Researcher: The target is a lectin from Trametes cubensis: MSGRFVVVNNSSAPVYAFVSKYSYAQGSDAWYSIPAGAADVWARDNWELIAFTIGDDNRAGVYVKVNKTVIYNSISDLVIVN

The starting antibody Fv, numbered sequentially along each chain, is: VH: EVQLVQSGAEVKKPGASVKVSCKASGYTRTDSFFYWVRQAPGQGLEWIGEIDHGEGKTNFNEKFKSRATLTVDTSTSTAYLELSSLRSEDTAVYYCARRAQRDYWGQGTLVTVSS VL: DIQMTQSPSSLSASVGDRVTITCKASQNINILLAWFQQKPGKAPKGLIRSRNILESGVPSRFSGSGSGTDFTLTISSLQPEDFATYYCQQDYNYPLTFGQGTKVEIK

Predicted starting complex, target first:
């Protein structure tokens, strides 16, 4: 059975998202731009670090169990849902 | 520009197998998914299953699990659905799709199962 | 399995009308609902992801709302190109399931 994360940019500006690949050796752990109002999906097998940046010191992150959706509202407002 | 191009229409007899291909071009991360949906004539959409591009792990609708095989050739970015023990009720258009920052769909492959 | 039930099964409306389609999940799916548009002979097209996130290139007259079990797709001013069948889909739990579809006809 494969696992995943969904990352949703629920803000009015682009955000860069990073999903670590500790559980998924063939994954990508690069920064990806997610346009305002867009989402993306990563295949992963277990807990991963998910980080966000809009530049400089404006960064945030969460350690998240696989098969969750992480909603980015702002650097100070990340919401984890199933 | 991401495109999904599927193999051509197939006509099969009951009991046979069919293998549908789905070639992705454009941007494709290996830690993403291909998924398959079918639509019988005049009917709605039915999710068959999905396969992760990188490790080839699958999630299936239990209805299809015993007869369906999903594979990916990472070197060609091509996903395959094989459905065995075909019945007349398997007559449908079979779609592949990818979920990324938007949904991308193939053009569909009509599989007709008739004696 | 999570059942998705759409209302209505079909509707007729005039250009410029506000159209509302509902989708009900048999259990709580949080916000993990997508909407698709399908025209005859064509593949489905993604409209909305995560209940209210418009896919790129989708006109702003389309919007989605809801959470939990009750969801709505709204077309604020129906256009001739919106003649299609609309499907909701839950992405909360396996197997992923679709609603039965709502056919929108232009009067």
């Amino acid at each position: 059975m494969s696992g995943r994360f969904v990352v949703v940019n629920n803000s009015s500006a682009p955000v860069y998202a990073f999903v670590s690949k500790y559980s998924y050796a063939q994954g990508s752990d690069a920064w990806y731009s997610i346009p305002a109002g867009a989402a993306d999906v990563w295949a992963r097998d277990n807990w991963e670090l998910i980080a966000f940046t809009i530049g400089d010191d404006n960064r945030a992150g969460v350690y998240v169990k696989v098969n969750k959706t992480v909603i980015y509202n702002s650097i100070s407002d990340l919401v984890i849902v199933n | 520009e991401v495109q999904l191009v599927q193999s051509g229409a197939e006509v099969k007899k009951p009991g046979a197998s069919v293998k549908v291909s789905c070639k992705a071009s454009g941007y494709t991360r290996t830690d993403s998914f291909f998924y398959w949906v079918r639509q019988a004539p005049g009917q709605g959409l039915e999710w068959i299953g999905e396969i992760d591009h990188g490790e080839g792990k699958t999630n299936f609708n239990e209805k299809f699990k015993s007869r369906a095989t999903l594979t990916v050739d990472t070197s060609t970015s091509t996903a395959y659905l094989e459905l065995s023990s075909l019945r007349s009720e398997d007559t449908a258009v079979y779609y592949c799709a990818r979920r990324a920052q938007r949904d991308y769909w193939g053009q569909g492959t009509l599989v007709t199962v008739s004696s | 399995d999570i059942q998705m039930t759409q209302s209505p099964s079909s509707l007729s409306a005039s250009v410029g009308d506000r159209v509302t389609i509902t989708c009900k999940a048999s259990q709580n799916i949080n916000i993990l609902l997508a909407w698709f548009q399908q025209k005859p002979g064509k593949a489905p097209k993604g409209l909305i992801r995560s209940r209210n996130i418009l896919e790129s290139g989708v006109p702003s007259r389309f919007s989605g709302s809801g959470s939990g079990t009750d969801f709505t797709l709204t077309i604020s001013s129906l256009q001739p190109e919106d003649f299609a069948t609309y499907y909701c889909q839950q992405d909360y739990n396996y197997p992923l399931t679709f609603g039965q579809g709502t056919k929108v006809e232009i009067k």

Modeller: All structures and outcomes here are computed rather than measured, with each effect drawn from comparing predicted interfaces.

Researcher: Summarise the binding consequence of VH T30N together with VH T58A.

Modeller: Predicted binding is enhanced, so this design becomes the incumbent. In CDR-H1, Thr30 hydrogen-bonds to the backbone of target Gln26, whereas Asn30 only grazes that residue and Tyr24. In CDR-H2, position 58 skims target Met1 and Ser2 before and after. VL Arg49 also loses a hydrogen bond, so the contacts don't explain the gain.

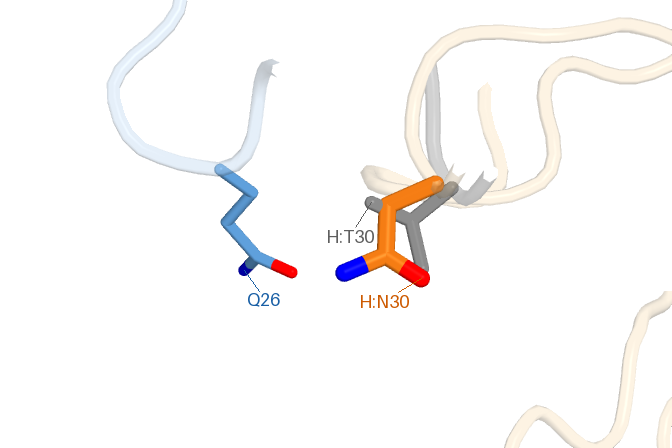
VH T30N beside target Gln26, with the old side chain gray, the new one orange and target residues blue. The close-ups each come from a single predicted structure, whose polar contacts are dashed; the text follows the consensus of the predictions, so the two can differ.

Researcher: Would VH F33Y strengthen the grip on the target?

Modeller: No, the predicted grip weakens. Phe33, in CDR-H1, rests against target Ser2, Arg4, Val41 and Ala43. Tyrosine hydrogen-bonds to Ser2 and the Gly3 backbone, but of that packing keeps only Ala43. Accommodating the hydroxyl probably pulls the ring out of a snug fit.

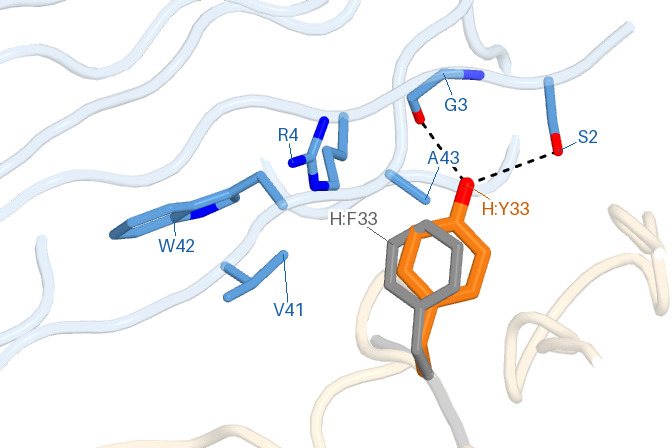
VH F33Y with target Ser2, Gly3, Arg4, Val41 and Ala43.

Researcher: Is a design with VH Y27F and VH F33W a stronger binder than the incumbent?

Modeller: No, it is predicted to be far weaker, with no reliable binding arrangement. Within CDR-H1, Tyr27 merely brushes target Tyr32, while Phe33 is closely surrounded. An oversized tryptophan is the likelier cause, though the swaps aren't separated.

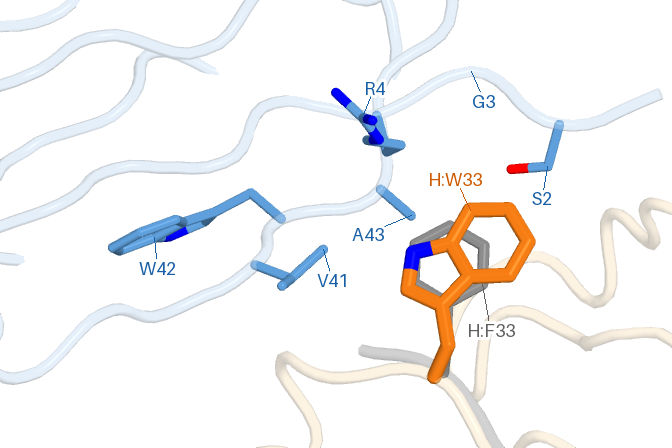
VH F33W laid onto the earlier design's pose, near target Ser2, Arg4, Val41 and Ala43.

Researcher: Would VH Y27K be a step backward?

Modeller: No, the prediction is more like standing still, and the incumbent stays. Lysine gives up the faint touch on target Tyr32 and finds no lasting partner, while VH Asn30 gains a hydrogen bond to the target's Gln26 backbone. The ring at 27 seems dispensable, which adds to the suspicion on tryptophan at 33.

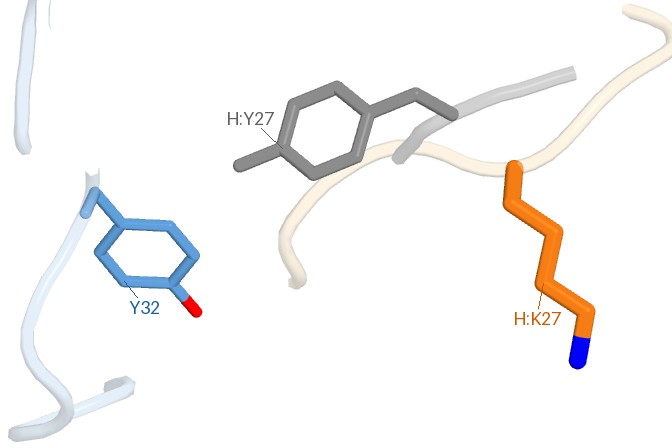
VH Y27K near target Tyr32.

Researcher: Would VL L32F hurt the grip?

Modeller: Yes, predicted binding weakens sharply, and the complex no longer settles into a trustworthy pose. Leu32, in CDR-L1, lies against target Thr69. Phenylalanine is also hydrophobic, but its broad, rigid ring may not fit there.

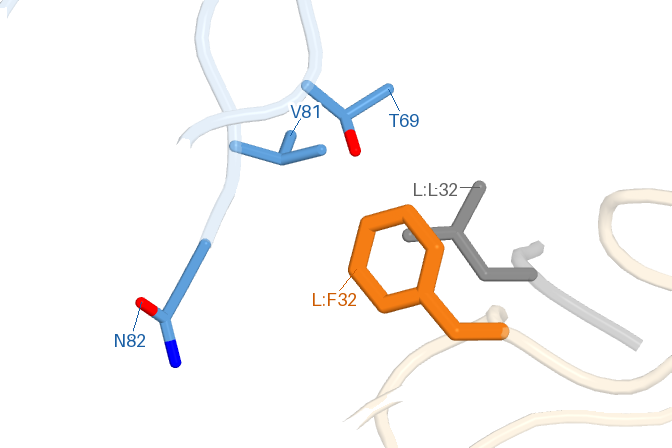
VL L32F with target Thr69, Val81 and Asn82.

Researcher: What is the binding consequence of VL N30R?

Modeller: Reduced binding is predicted. This CDR-L1 asparagine lightly touches target Ile71 and Val81, while the longer arginine reaches Asn82. Some contacts form elsewhere, but VH Lys57 comes off target Ser2 and VH Gln101 loses a backbone hydrogen bond to target Ala39. The arginine may shift the whole fit without finding a charged partner.

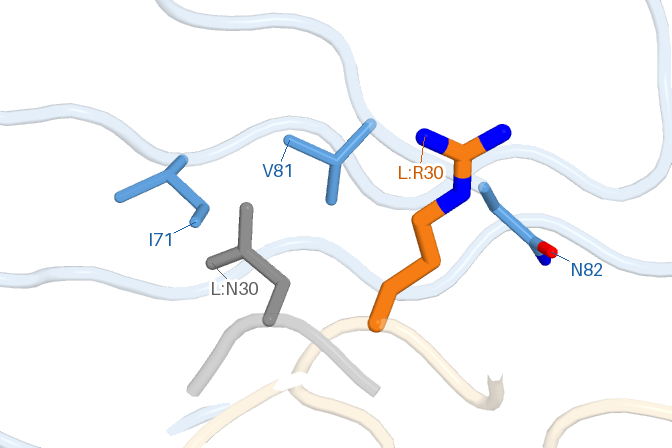
VL N30R with target Ile71, Val81 and Asn82.

Researcher: Would VL I53G strengthen the grip?

Modeller: Yes, by a large predicted margin, and this design is the new incumbent. Ile53, in CDR-L2, presses on target Gly37, which glycine hardly reaches. VL Asp91 gains a backbone hydrogen bond to target Arg4, while VH Gln101 loses its own to target Ala39. Removing the branched side chain may let the light chain seat better, though the contacts alone don't account for so much.

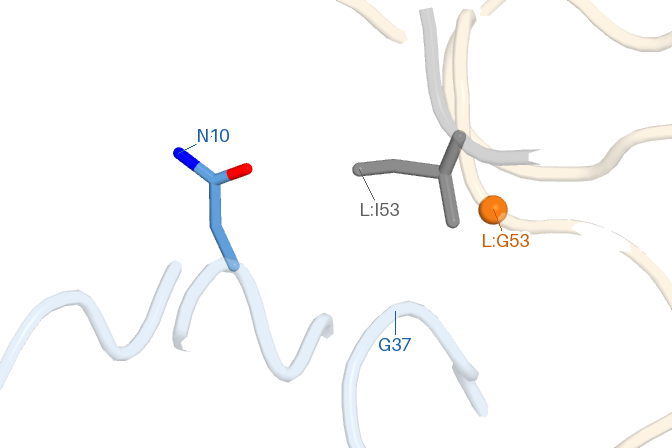
VL I53G with target Asn10 and Gly37.

Researcher: Is a design with VH N30T and VH E55K stronger than the incumbent?

Modeller: No, they are predicted to be equivalent, so neither swap is kept. Position 30 stays marginal. In CDR-H2, Glu55 lies on target Tyr24, near the like charge of Asp45. Lys55 keeps the Tyr24 contacts, forms a salt bridge with Asp45 and hydrogen-bonds to the target's Ser23 backbone. However, VH Lys57 loses its bridge to Asp45, so one lysine may simply replace the other.

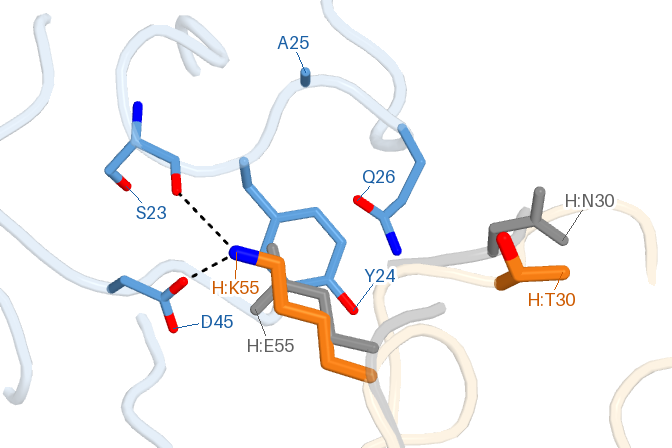
VH E55K and N30T with target Ser23, Tyr24, Gln26 and Asp45.

Researcher: Would VH D31T with VL L32Y be a step backward?

Modeller: Yes, modelled binding worsens greatly, leaving no dependable pose. Asp31, in CDR-H1, forms a salt bridge with target Arg44, hydrogen-bonds to the backbones of Ser28 and Ala43, and nestles against Tyr24 and Gly27. Threonine cannot supply that charge, and tyrosine again puts a ring at VL 32. Either could be responsible.

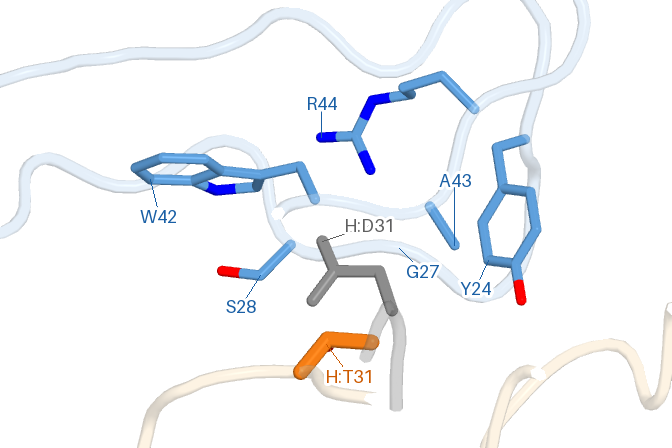
VH D31T laid onto the earlier design's pose, near target Tyr24, Ser28, Ala43 and Arg44.

Researcher: Would VL S50E hurt the grip?

Modeller: Yes, it is expected to weaken binding. Ser50, in CDR-L2, scarcely meets target Val8 and Ala39. Glutamate packs against both, but VL Asp91 loses its salt bridge with target Arg4. A longer, charged side chain on this nonpolar patch may unsettle the neighbouring contacts.

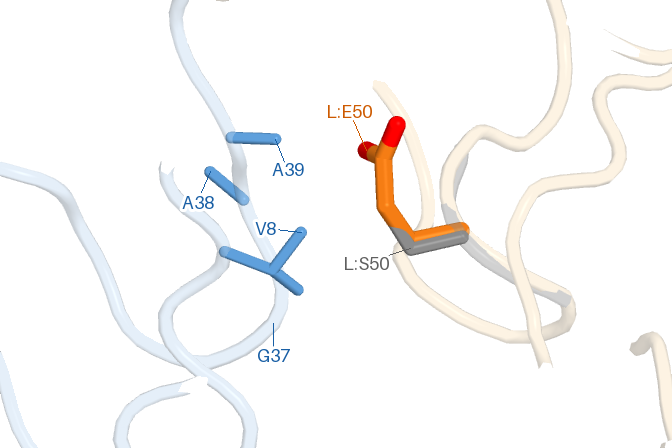
VL S50E with target Val8, Gly37 and Ala39.

Researcher: Summarise the effect of VH N59V with VL L32Q.

Modeller: Predicted binding is essentially unaltered, and the incumbent stands. In CDR-H2, valine loses Asn59's hydrogen bond to the target's Ser2 backbone, and VH Phe33 and Asp52 also let go of Ser2. Meanwhile VL Gln32 keeps leucine's packing on target Thr69 and adds a hydrogen bond to it. Gains and losses may cancel, and a flexible side chain seems to fit at VL 32.

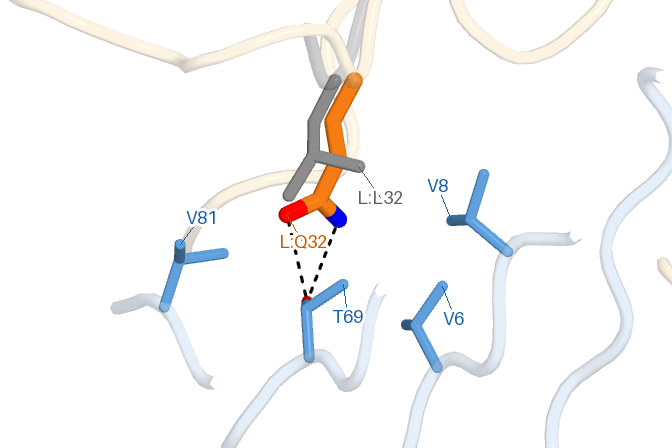
VL L32Q with target Val6, Val8, Thr69 and Val81.

Researcher: Would VH D31W with VL S50L strengthen the grip?

Modeller: No, the predicted grip is far weaker, and no convincing complex emerges. Tryptophan removes the charge facing target Arg44 and brings a large ring to a tight polar site. Leucine adds bulk beside target Val8 and Ala39. Their separate shares are unknown.

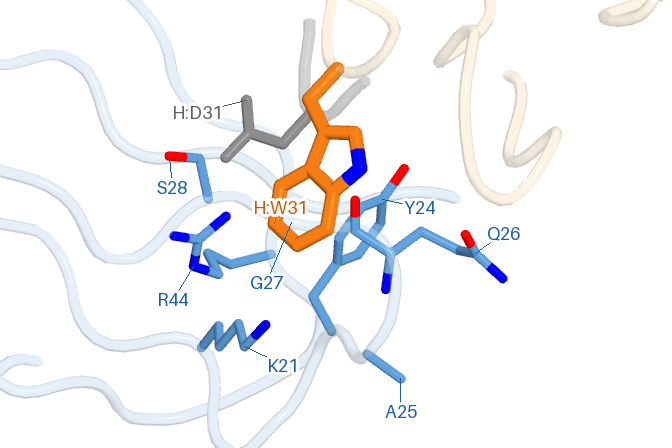
VH D31W laid onto the earlier design's pose, near target Tyr24, Gly27, Ser28 and Arg44.

Researcher: Is the VL S50R design stronger than the incumbent?

Modeller: No, it is predicted to be weaker. Arginine fills out serine's slight contact with target Val8 and Ala39 and hydrogen-bonds to the Gly37 backbone, but VL Asp91 loses its backbone bond to target Arg4. Both charges now fare poorly here and both disturb VL Asp91, which suggests that size matters more than sign.

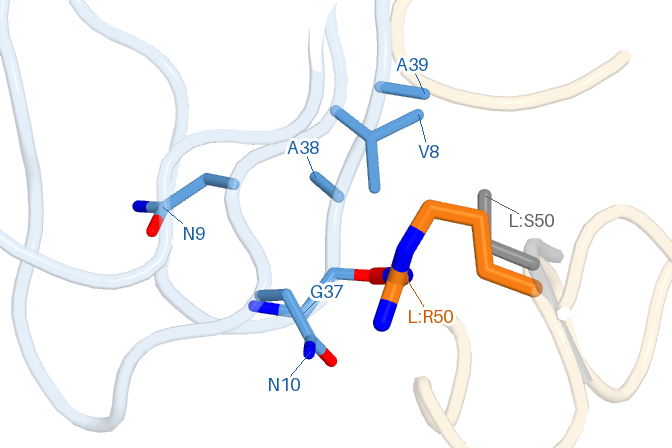
VL S50R with target Val8, Gly37 and Ala39.

Researcher: Would VH N30T alone be a step backward?

Modeller: No, predicted binding holds level, and the incumbent keeps Asn30. Threonine turns a glancing contact back into a hydrogen bond with the target's Gln26 backbone, to no evident benefit. That hints that VH T58A supplied the first design's gain, although the light chain has changed since.

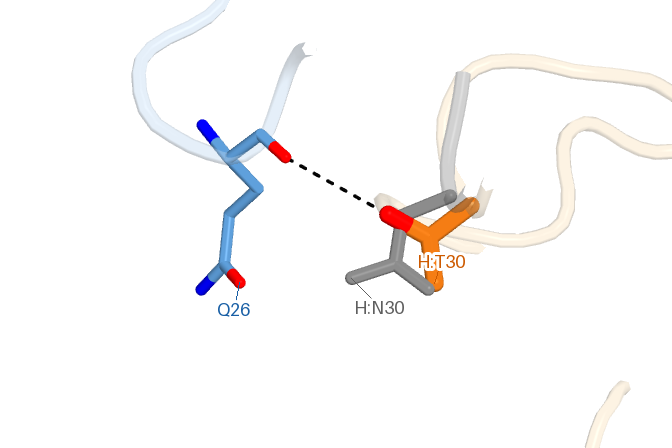
VH N30T beside target Gln26.

Researcher: Would VH E55F hurt the grip?

Modeller: Yes, the prediction is weaker binding. Phenylalanine keeps the contacts with target Tyr24 and removes the like charge near Asp45. Despite some gains elsewhere, VH Asp52 loses its packing against target Ser2 and Tyr24, and VH Phe33 slips off Ser2. The ring may crowd its neighbours in a way that flexible glutamate and lysine avoid.

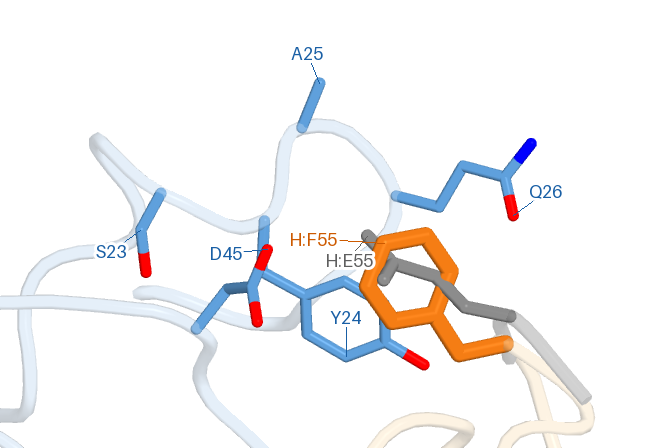
VH E55F with target Tyr24 and Asp45.

Researcher: What is the consequence of VH D31T with VH F33Y?

Modeller: Predicted binding is greatly reduced, with no credible pose. Threonine forfeits the salt bridge to target Arg44, and tyrosine alters the ring beside target Val41 and Ala43. F33Y alone, on an earlier incumbent, is harmful but still gives a defined complex, so losing Asp31 probably adds substantial damage.

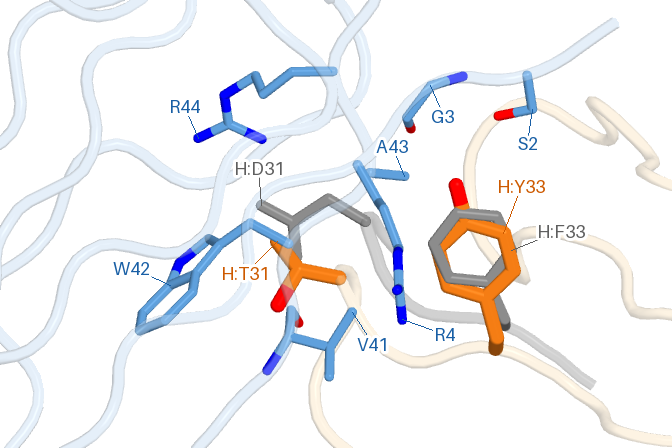
VH D31T and F33Y laid onto the earlier design's pose, near target Ser2, Arg4, Val41, Ala43 and Arg44.

Researcher: Which design is best overall?

Modeller: The one carrying VH T30N, VH T58A and VL I53G. It has a confidently modelled interface and is predicted to bind far better than the start: VH: EVQLVQSGAEVKKPGASVKVSCKASGYTRNDSFFYWVRQAPGQGLEWIGEIDHGEGKANFNEKFKSRATLTVDTSTSTAYLELSSLRSEDTAVYYCARRAQRDYWGQGTLVTVSS VL: DIQMTQSPSSLSASVGDRVTITCKASQNINILLAWFQQKPGKAPKGLIRSRNGLESGVPSRFSGSGSGTDFTLTISSLQPEDFATYYCQQDYNYPLTFGQGTKVEIK

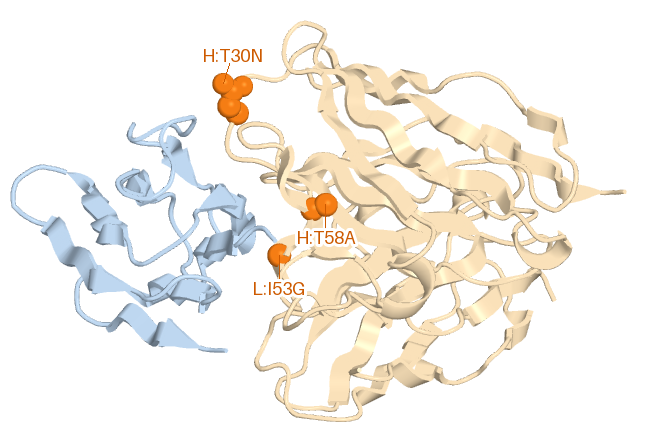
The final complex, with the target pale blue, the binder pale orange and side chains that differ from the start as orange spheres.

Researcher: What does this target want from a binder?

Modeller: The predictions favor an interface centred on CDR-H1. That means an aspartate at VH 31 facing target Arg44, although it is never swapped alone, and a phenylalanine at VH 33 against target Ser2, Arg4, Val41 and Ala43. VH Arg29 pairs with target Asp40, VH Lys57 with Asp45 and VL Asp91 with Arg4, while VH Asp52 hydrogen-bonds to target Ser2 and Tyr24. None of those side chains is varied, so their importance is inferred from contacts.

In CDR-L2, the predictions favor small residues opposite target Val8, Gly37 and Ala39: serine at VL 50 and especially glycine at VL 53. VL 32 suits leucine, or perhaps glutamine, against target Thr69, and VH 27 and 30 tolerate some change. They argue against larger rings at VH 33, aromatics at VL 32 or VH 55, and long charged side chains at VL 30 or 50. On this surface, a new local contact often comes at the expense of an existing one nearby.